# Nanobody substitutions against a secretion system sorting domain protein

The target was a secretion system C-terminal sorting domain-containing protein from the Bacteroidota/Chlorobiota group.

Target sequence: MTAEIAMEEAYRLRAYPNPVQQRATVELAVKERQEGQGRLYDVLGRRVATLHSGPLPAQELRRLRLDASATGLVSGTYFLRVTGEDFVATEQMTVVR

Starting nanobody (VHH), numbered sequentially along the chain: QVQLQESGGGLVQAGGSLRLSCAASGSISFINHAGWYRQAPGKQRELLASIFFDGSANYADSVKDRFTISRDNAKNTVYLQINSLKPEDTAVYYCNSEVLLRGGRLGDYWGQGTQVTVSS

Modelled complex:
Amino acid sequence: MTAEIAMEEAYRLRAYPNPVQQRATVELAVKERQEGQGRLYDVLGRRVATLHSGPLPAQELRRLRLDASATGLVSGTYFLRVTGEDFVATEQMTVVR
Amino acid sequence: QVQLQESGGGLVQAGGSLRLSCAASGSISFINHAGWYRQAPGKQRELLASIFFDGSANYADSVKDRFTISRDNAKNTVYLQINSLKPEDTAVYYCNSEVLLRGGRLGDYWGQGTQVTVSS
């Protein structure tokens, strides 16, 4: 799901709800079209999910889903990181199960 | 193509130290994330430490006081300093890296492993 937006910042990244029980929405947008990867890591840095891999169109707000059960997440702290061509963004997430 | 080259392993007396290195080569922009793992015979591979591009480091409780992960972004190299070594640290140590390629995609790579043997 996407929507066009006007933005001055290079990127936007949000995840909600936080804490998450079953599902979270991850909002992602970039100012300039670029390749990007969105991945979730546990507190030790193990990669536990990939939410996005591929192009990110300019100034389109993308809403991605994170399902804790389908991903196999247990209660704990996780880091959502998005890597673009010139930036890395991080959002801390707490899973309560 | 991207290659990870591990080095710095060997035989060391208990109480000693080693510095492991993991150098990434190829058409890369930067190392996005890296981790050091180890696997002893008959045991599962375990994550010891990880480090992100911004320098944020995380450690397993079992090694937190003795191991330090670091990185040199100019050399595309990640290090693991392993101090106060014990015989139970004997294992093959592996580097795993997420590397941003010059085409803008992340690739995931493992090194071949380097043996660390700690004598009592």
């Amino acid at each position: 799901m996407t929507a066009e937006i006007a933005m001055e910042e290079a990127y936007r990244l949000r995840a909600y709800p936080n804490p998450v029980q079953q599902r979270a929405t991850v909002e992602l947008a970039v100012k300039e079209r670029q390749e990007g990867q969105g991945r979730l890591y546990d507190v030790l840095g193990r990669r536990v999910a990939t939410l996005h891999s591929g192009p990110l169109p300019a100034q389109e707000l993308r809403r991605l889903r994170l399902d804790a059960s389908a991903t196999g997440l247990v209660s704990g702290t996780y880091f959502l990181r998005v890597t673009g061509e010139d930036f890395v963004a991080t959002e801390q997430m707490t899973v309560v199960r | 193509q991207v290659q990870l080259q591990e080095s710095g392993g060997g035989l060391v007396q208990a109480g000693g130290s080693l510095r492991l290195s993991c150098a990434a080569s190829g058409s890369i922009s930067f190392i996005n994330h890296a981790g050091w793992y180890r696997q002893a015979p008959g045991k599962q591979r375990e994550l010891l430490a990880s480090i992100f591009f911004d320098g944020s480091a995380n450690y397993a409780d079992s090694v937190k006081d003795r191991f330090t992960i670091s990185r040199d972004n100019a050399k595309n190299t990640v290090y693991l300093q392993i101090n106060s070594l014990k015989p139970e640290d004997t294992a093959v140590y592996y580097c795993n890296s997420e590397v941003l390629l010059r085409g803008g995609r992340l690739g995931d790579y493992w090194g071949q492993g380097t043996q660390v043997t700690v004598s009592s």

All structures and binding outcomes here were computed predictions, and none was measured in an experiment.

## L100R

Modelled against the target, the CDR3 mutant L100R showed essentially no change in affinity from the starting design. Leucine had only grazed target T83, G84 and E85, whereas arginine hydrogen-bonded to the backbone of T83 and G84. Binder N96 also gained a hydrogen bond to target R47, while binder L106 came off target R39. These changes may have offset one another, and the starting design remained the current lead.

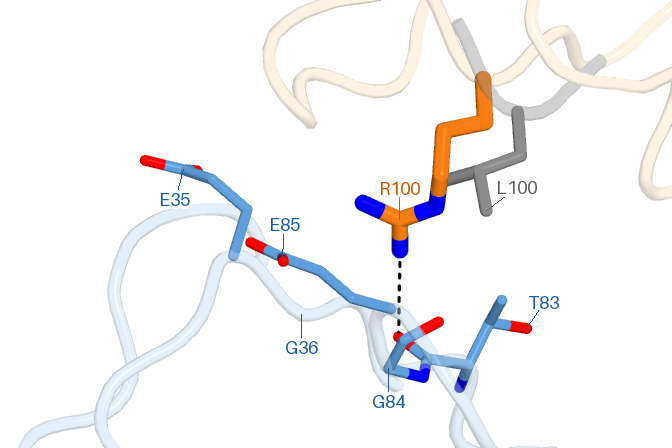
L100R near target E35, G36, T83, G84 and E85, with the old side chain in gray, the new one in orange and target residues in blue. Throughout, dashed lines are the polar contacts of just the one model drawn; the discussion ignores those that don't recur across predictions.

## R105E

The binder with R105E, in CDR3, was predicted to underperform the current lead. Arginine had lain at the edge of contact with target E35, Q37, S53 and G54. The mutant could not be placed reliably on the target, so repulsion between the new glutamate and target E35 was only a possible explanation. The substitution was dropped.

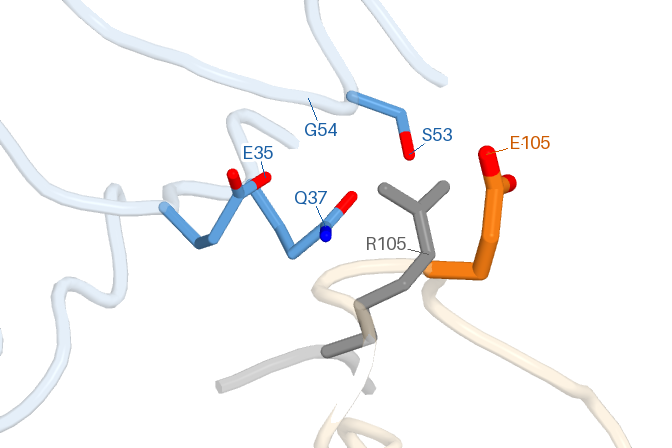
R105E, shown with target E35, Q37, S53 and G54.

## D54E

Our calculations indicated that D54E, in CDR2, favored complex formation. Both aspartate and glutamate formed a salt bridge with target R81, so the contacts alone did not explain the gain. The extra methylene may have let the carboxylate meet the arginine at a more comfortable distance or angle. This mutant became the current lead.

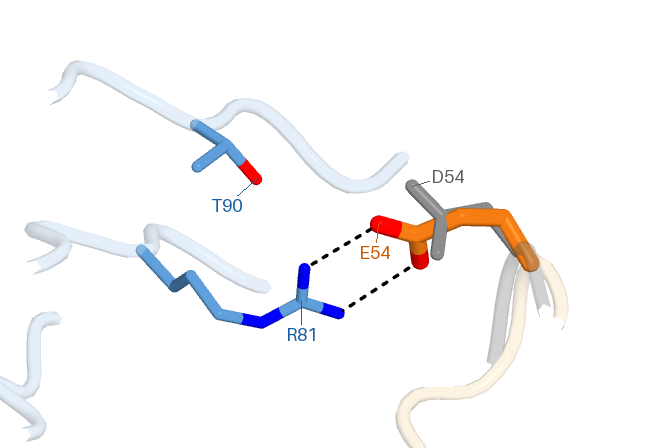
D54E beside target R81 and T90.

## G103R, G104H and L106N

Introducing G103R, G104H and L106N together in CDR3 gave a decline in predicted binding. R103 found no lasting partner, while H104 packed against target E35 and hydrogen-bonded to it. N106 exchanged the leucine's packing against target Q37, R39 and T83 for a hydrogen bond to target S53. Binder N32 gained a hydrogen bond to target Q37, but binder F30, H33 and N58 lost packing against target V88, G45 and V43, respectively. The lost packing may have outweighed the new polar contacts, though no single substitution could be blamed. None was kept.

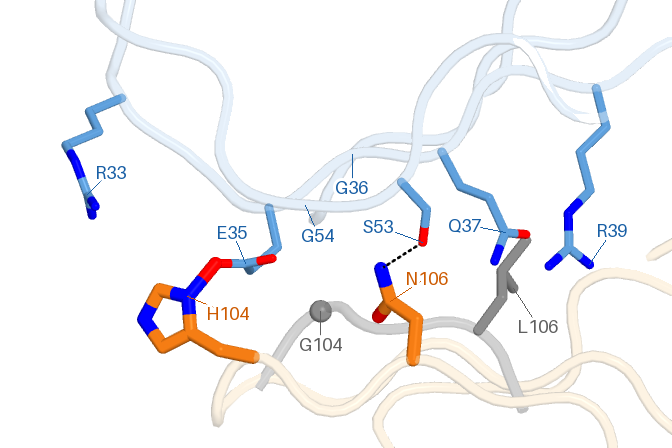
L106N and G104H among target residues R33, E35, G36, Q37, R39, S53 and G54.

## N32Q

The binder was modified in CDR1 through N32Q, and its computed affinity held steady. Glutamine still rested against target T83, but hydrogen-bonded to target Y41 and R81 in place of T83. Binder H33 lost its packing against target G45. Swapping polar partners appeared to be an even trade, and asparagine stayed.

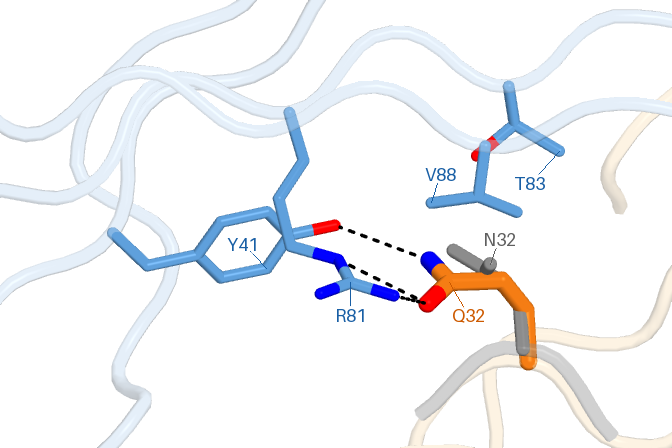
N32Q, shown with target Y41, R81, T83 and V88.

## N32D and N58L

With N32D in CDR1 and N58L in CDR2, the modelled association seemed to improve. D32 kept the packing and hydrogen bond with target T83, and added packing and a salt bridge with target R81, already the partner of binder E54. Position 58 went from touching target V43 and L44 to touching L44 and F79, a nonpolar patch well suited to leucine. Binder E98 and L106 lost packing against target R39 and T83, respectively. Either substitution could have driven the gain, and both entered the current lead.

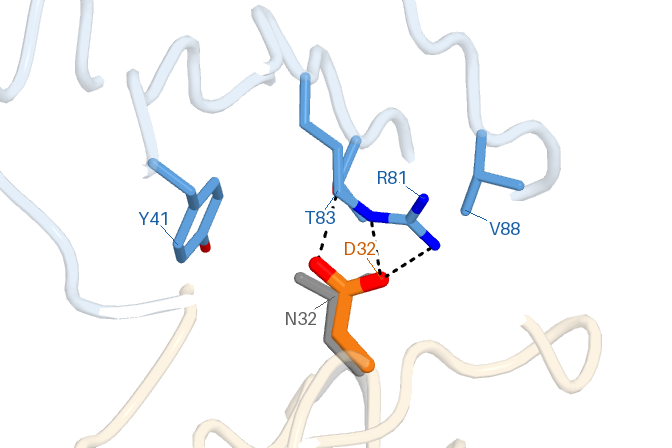
N32D beside target Y41, R81, T83 and V88.

## F52W, F53I and L106P

The mutant combining F52W and F53I in CDR2 with L106P in CDR3 showed a large loss in predicted affinity. W52 lay against target Y41 and R81 as phenylalanine had, and position 53 remained marginal. P106 kept contact with target Q37 but exchanged target R39 for S53. Although binder D32 gained a hydrogen bond to target Q37, binder F30, L58 and L100 came away from target V88, F79 and T83, respectively. The bulkier ring or the rigid proline may have disturbed the overall fit. All three were discarded.

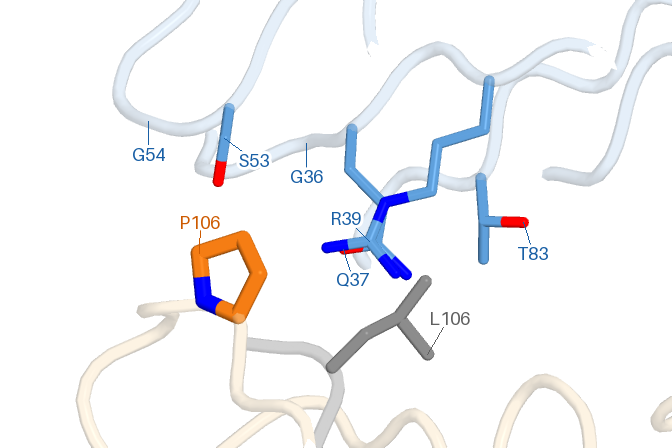
L106P among target G36, Q37, R39, S53, G54 and T83.

## R105Y

The binder with R105Y was predicted to match the current lead. Tyrosine, like arginine, only brushed target Q37, and the backbone of neighboring binder L106 gained a hydrogen bond to target R39. This CDR3 position apparently did not need a positive charge, suggesting that R105E had suffered from adding an acid. The current lead was unchanged.

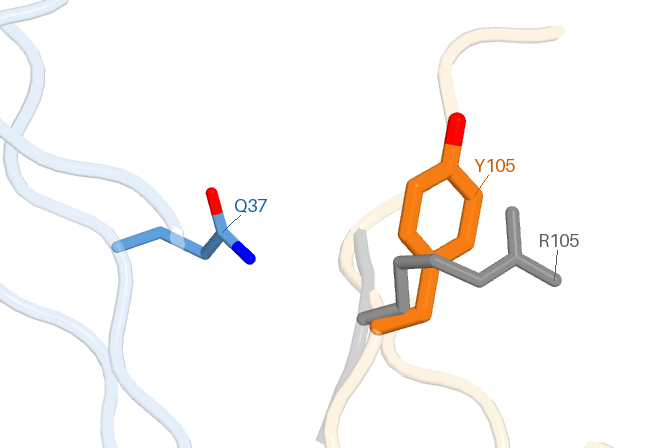
R105Y next to target Q37.

## F52Y

Our calculations indicated that F52Y strongly disfavored complex formation. The CDR2 ring still sat against target Y41 and R81, but binder L58 lost contact with target F79. That modest change did not fully explain so large a drop. The added hydroxyl may have lacked room or a hydrogen-bond partner, and a tight site would also fit the result for the mutant containing F52W. Phenylalanine was retained.

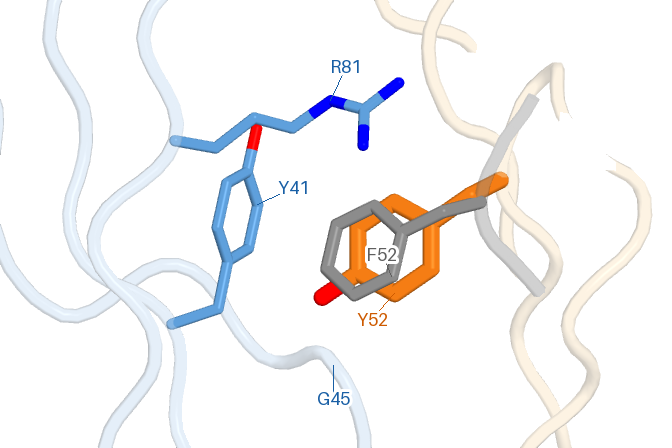
F52Y, shown with target Y41, G45 and R81.

## H33R

Introducing H33R in CDR1 produced no real shift in predicted binding. Arginine preserved histidine's packing against target Y41 and its hydrogen bond to the backbone of target G45, though it no longer packed against that glycine. Binder E98 gained packing against target R47. Either side chain seemed able to serve as the hydrogen-bond donor, and the current lead stayed as it was.

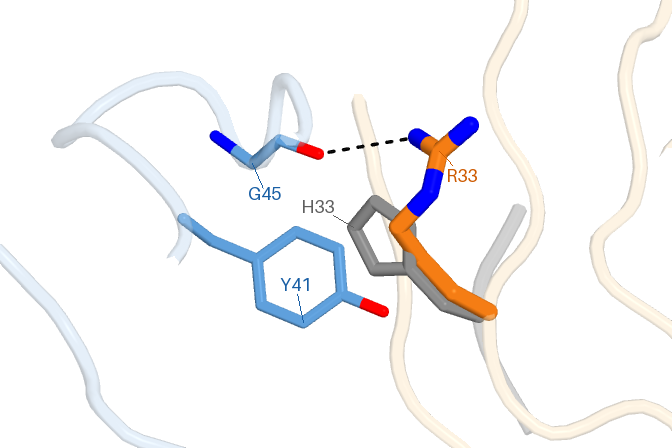
H33R beside target Y41 and G45.

## H33F, L100N and D108W

The binder was modified through H33F in CDR1 and L100N and D108W in CDR3, and its computed affinity fell sharply. No dependable bound arrangement emerged, leaving only the old contacts as evidence. Phenylalanine could not supply the side-chain hydrogen bond to target G45, asparagine replaced a leucine resting on target T83, and tryptophan could not reproduce D108's salt bridges with target R39 and R47. Any of these could have contributed, and the mutant was set aside.

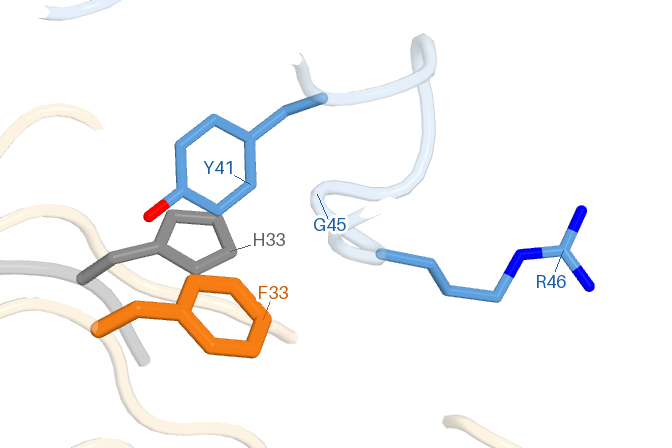
H33F, shown with target Y41, G45 and R46.

## D32N and F53R

With the CDR1 reversion D32N and the CDR2 substitution F53R, the modelled association seemed to deteriorate greatly. Position 32 gave up its contacts with target R81 and T83, including the salt bridge, for a hydrogen bond to target Q37. Where F53 had skimmed target R81, R53 lay against target T83 and hydrogen-bonded to the backbone of G84 and E85.

The binder shifted: its E98 regained packing against target R39, but its F30, H33 and L58 lost packing against target V88, G45 and F79, respectively. Removing an acid and adding a base near target R81 may both have hurt. Neither was carried forward.

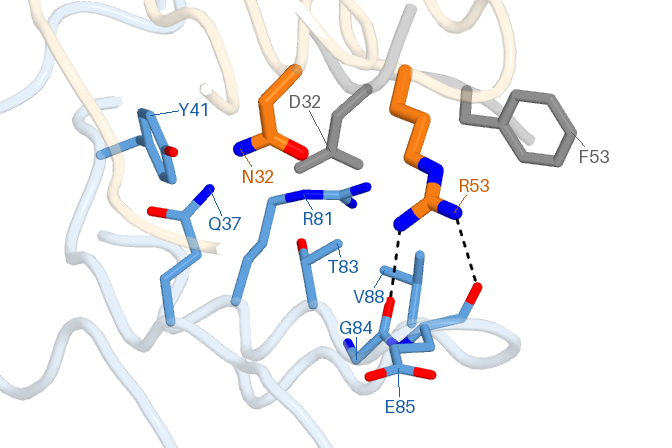
D32N and F53R among target Q37, Y41, R81, T83, G84, E85 and V88.

## D32R

Modelled against the target, D32R showed a large loss in affinity. Aspartate had paired with target R81 and hydrogen-bonded to target T83, and the mutant had no trustworthy placement. Since neutral asparagine and glutamine had been tolerated at this CDR1 position in an earlier background, a long, positive side chain beside target R81 was the likely problem, on top of the lost salt bridge. D32 stayed.

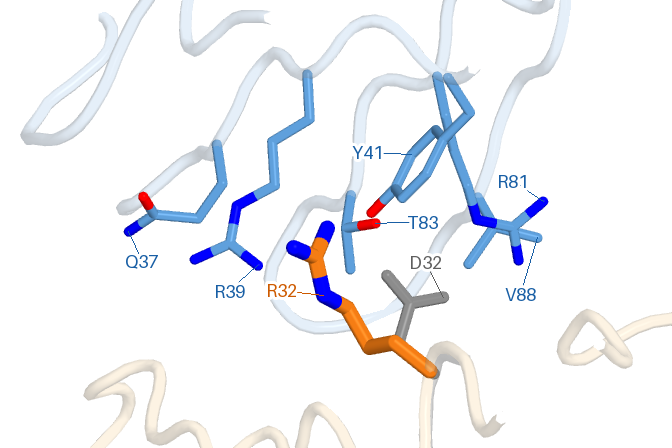
D32R laid onto the earlier design's pose, with target Q37, R39, Y41, R81, T83 and V88.

## H33R, G104K and R105Y

The binder with H33R in CDR1 and G104K and R105Y in CDR3 was predicted to outbind the current lead. Binder R33 maintained the packing against target Y41 and the hydrogen bond to target G45. K104 settled against target E35, which glycine had hardly reached. Y105 now packed against target Q37 and R39 and hydrogen-bonded to target R47, while the binder's G103 backbone bonded to Q37. In exchange, binder D32 lost its hydrogen bond to target T83, and binder L100 and L106 lost packing against target T83 and Q37, respectively.

H33R and R105Y had each been neutral alone, pointing to G104K or to cooperation among the substitutions. Lysine near the acidic target E35 may have positioned the loop so that tyrosine could engage. All three joined the current lead.

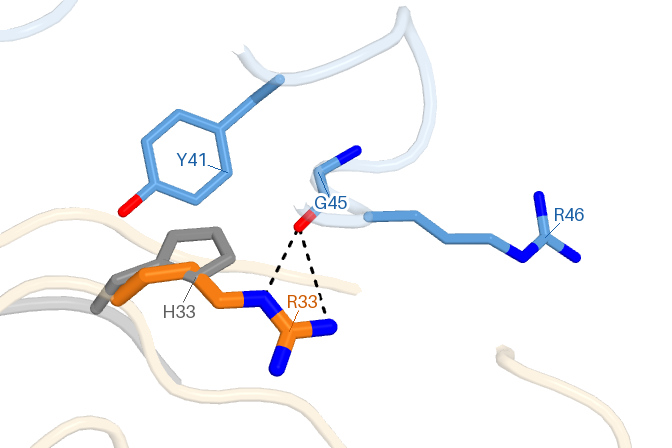
H33R near target Y41, G45 and R46.

## K104H

Our calculations indicated that K104H was about neutral toward complex formation. Histidine leaned on target E35 just as lysine had. Because histidine is mostly uncharged at neutral pH, contact may have mattered more than a full positive charge at this CDR3 position. Lysine was kept.

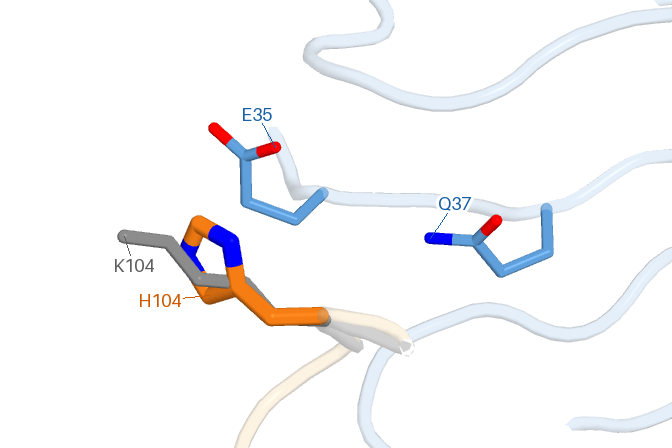
K104H beside target E35 and Q37.

## S56I

Introducing S56I in CDR2 gave an improvement in predicted binding. Serine had made no consistent contact, whereas isoleucine reached target T90, a strand residue whose methyl group offers nonpolar surface. Binder F52 gained packing against target F79, and binder E54 gained packing against target V88 and a hydrogen bond to T90, although binder D32 lost its packing against target R81. The larger side chain seemed to seat CDR2 more closely, and the mutant became the current lead.

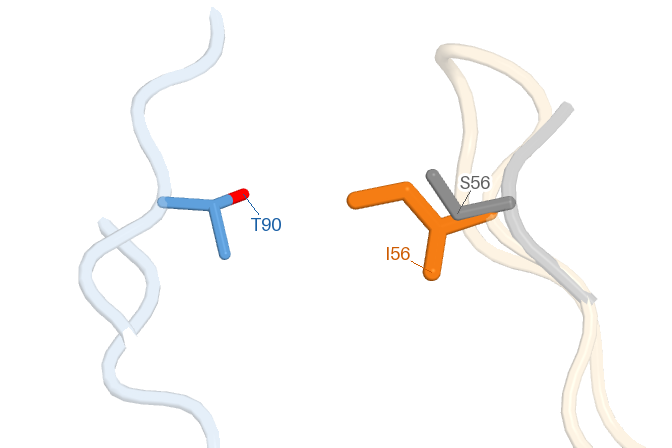
S56I next to target T90.

## Y59I

The binder was modified in CDR2 through Y59I, and its computed affinity held about level. Both side chains made only glancing contact with target L44, which probably explained the tolerance. Binder A60 gained packing against L44 without evident benefit, and tyrosine stayed.

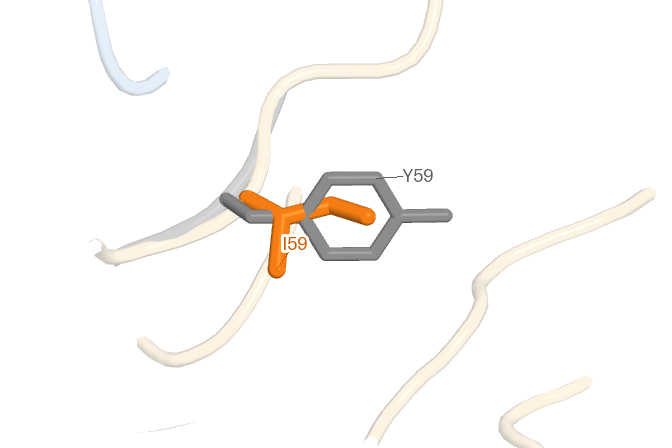
Y59I, with no target residue close enough to be drawn.

## F30T

With F30T in CDR1, the modelled association seemed to hold. Phenylalanine had rested on target V88, and threonine found no stable partner. Binder D32 regained its hydrogen bond to target T83, and binder F52 and L100 gained packing against target G45 and Q37, respectively. Meanwhile, binder E54 came off target V88 and binder Y105 lost its hydrogen bond to target R47. The gains and losses appeared to balance, and F30T was not adopted.

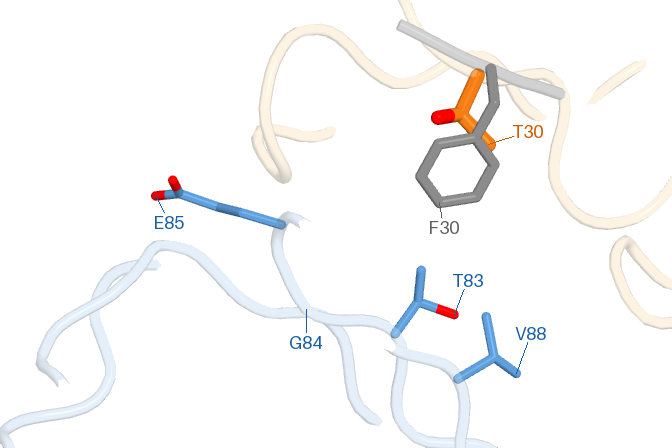
F30T, shown with target T83, G84, E85 and V88.

## N32D, H33R, D54E, S56I, N58L, G104K and R105Y together

The best design overall was the lead established by S56I. It carried these seven substitutions, had a confidently modelled interface, and was predicted to bind far better than the starting nanobody.

Final sequence: QVQLQESGGGLVQAGGSLRLSCAASGSISFIDRAGWYRQAPGKQRELLASIFFEGIALYADSVKDRFTISRDNAKNTVYLQINSLKPEDTAVYYCNSEVLLRGKYLGDYWGQGTQVTVSS

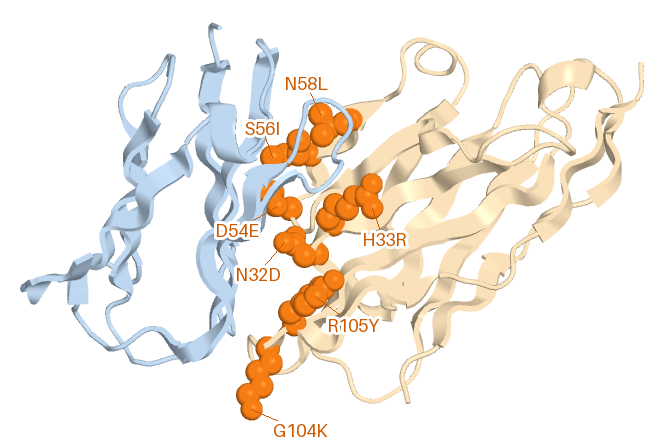
The whole final complex, with the target in pale blue, the binder in pale orange and the side chains that differ from the start as orange spheres.

## What the predictions favored

The predictions favored acidic side chains facing the target's arginines: binder D32 and E54 at target R81, binder E98 at target R39 and R47, and binder D108 at R47. Beside target Y41, they favored phenylalanine at binder position 52 and accepted histidine or arginine at 33, each hydrogen-bonding to the target G45 backbone.

Nonpolar binder residues covered the adjoining surface, with I56 on target T90, L58 on target V43, L44 and F79, and framework L47 on target L44 and R46. In CDR3, the favored combination put lysine or histidine at 104 against target E35 and tyrosine at 105 against target Q37 and R39. Binder positions 30, 59 and 100 tolerated the single substitutions tried.

The clearest things to avoid in the binder were arginine at 32, tyrosine at 52 and glutamate at 105. Tryptophan at 52, arginine at 53, phenylalanine at 33 and replacements of L106 or D108 also warranted caution, though each was predicted to weaken binding only as part of a combination and was never tried alone.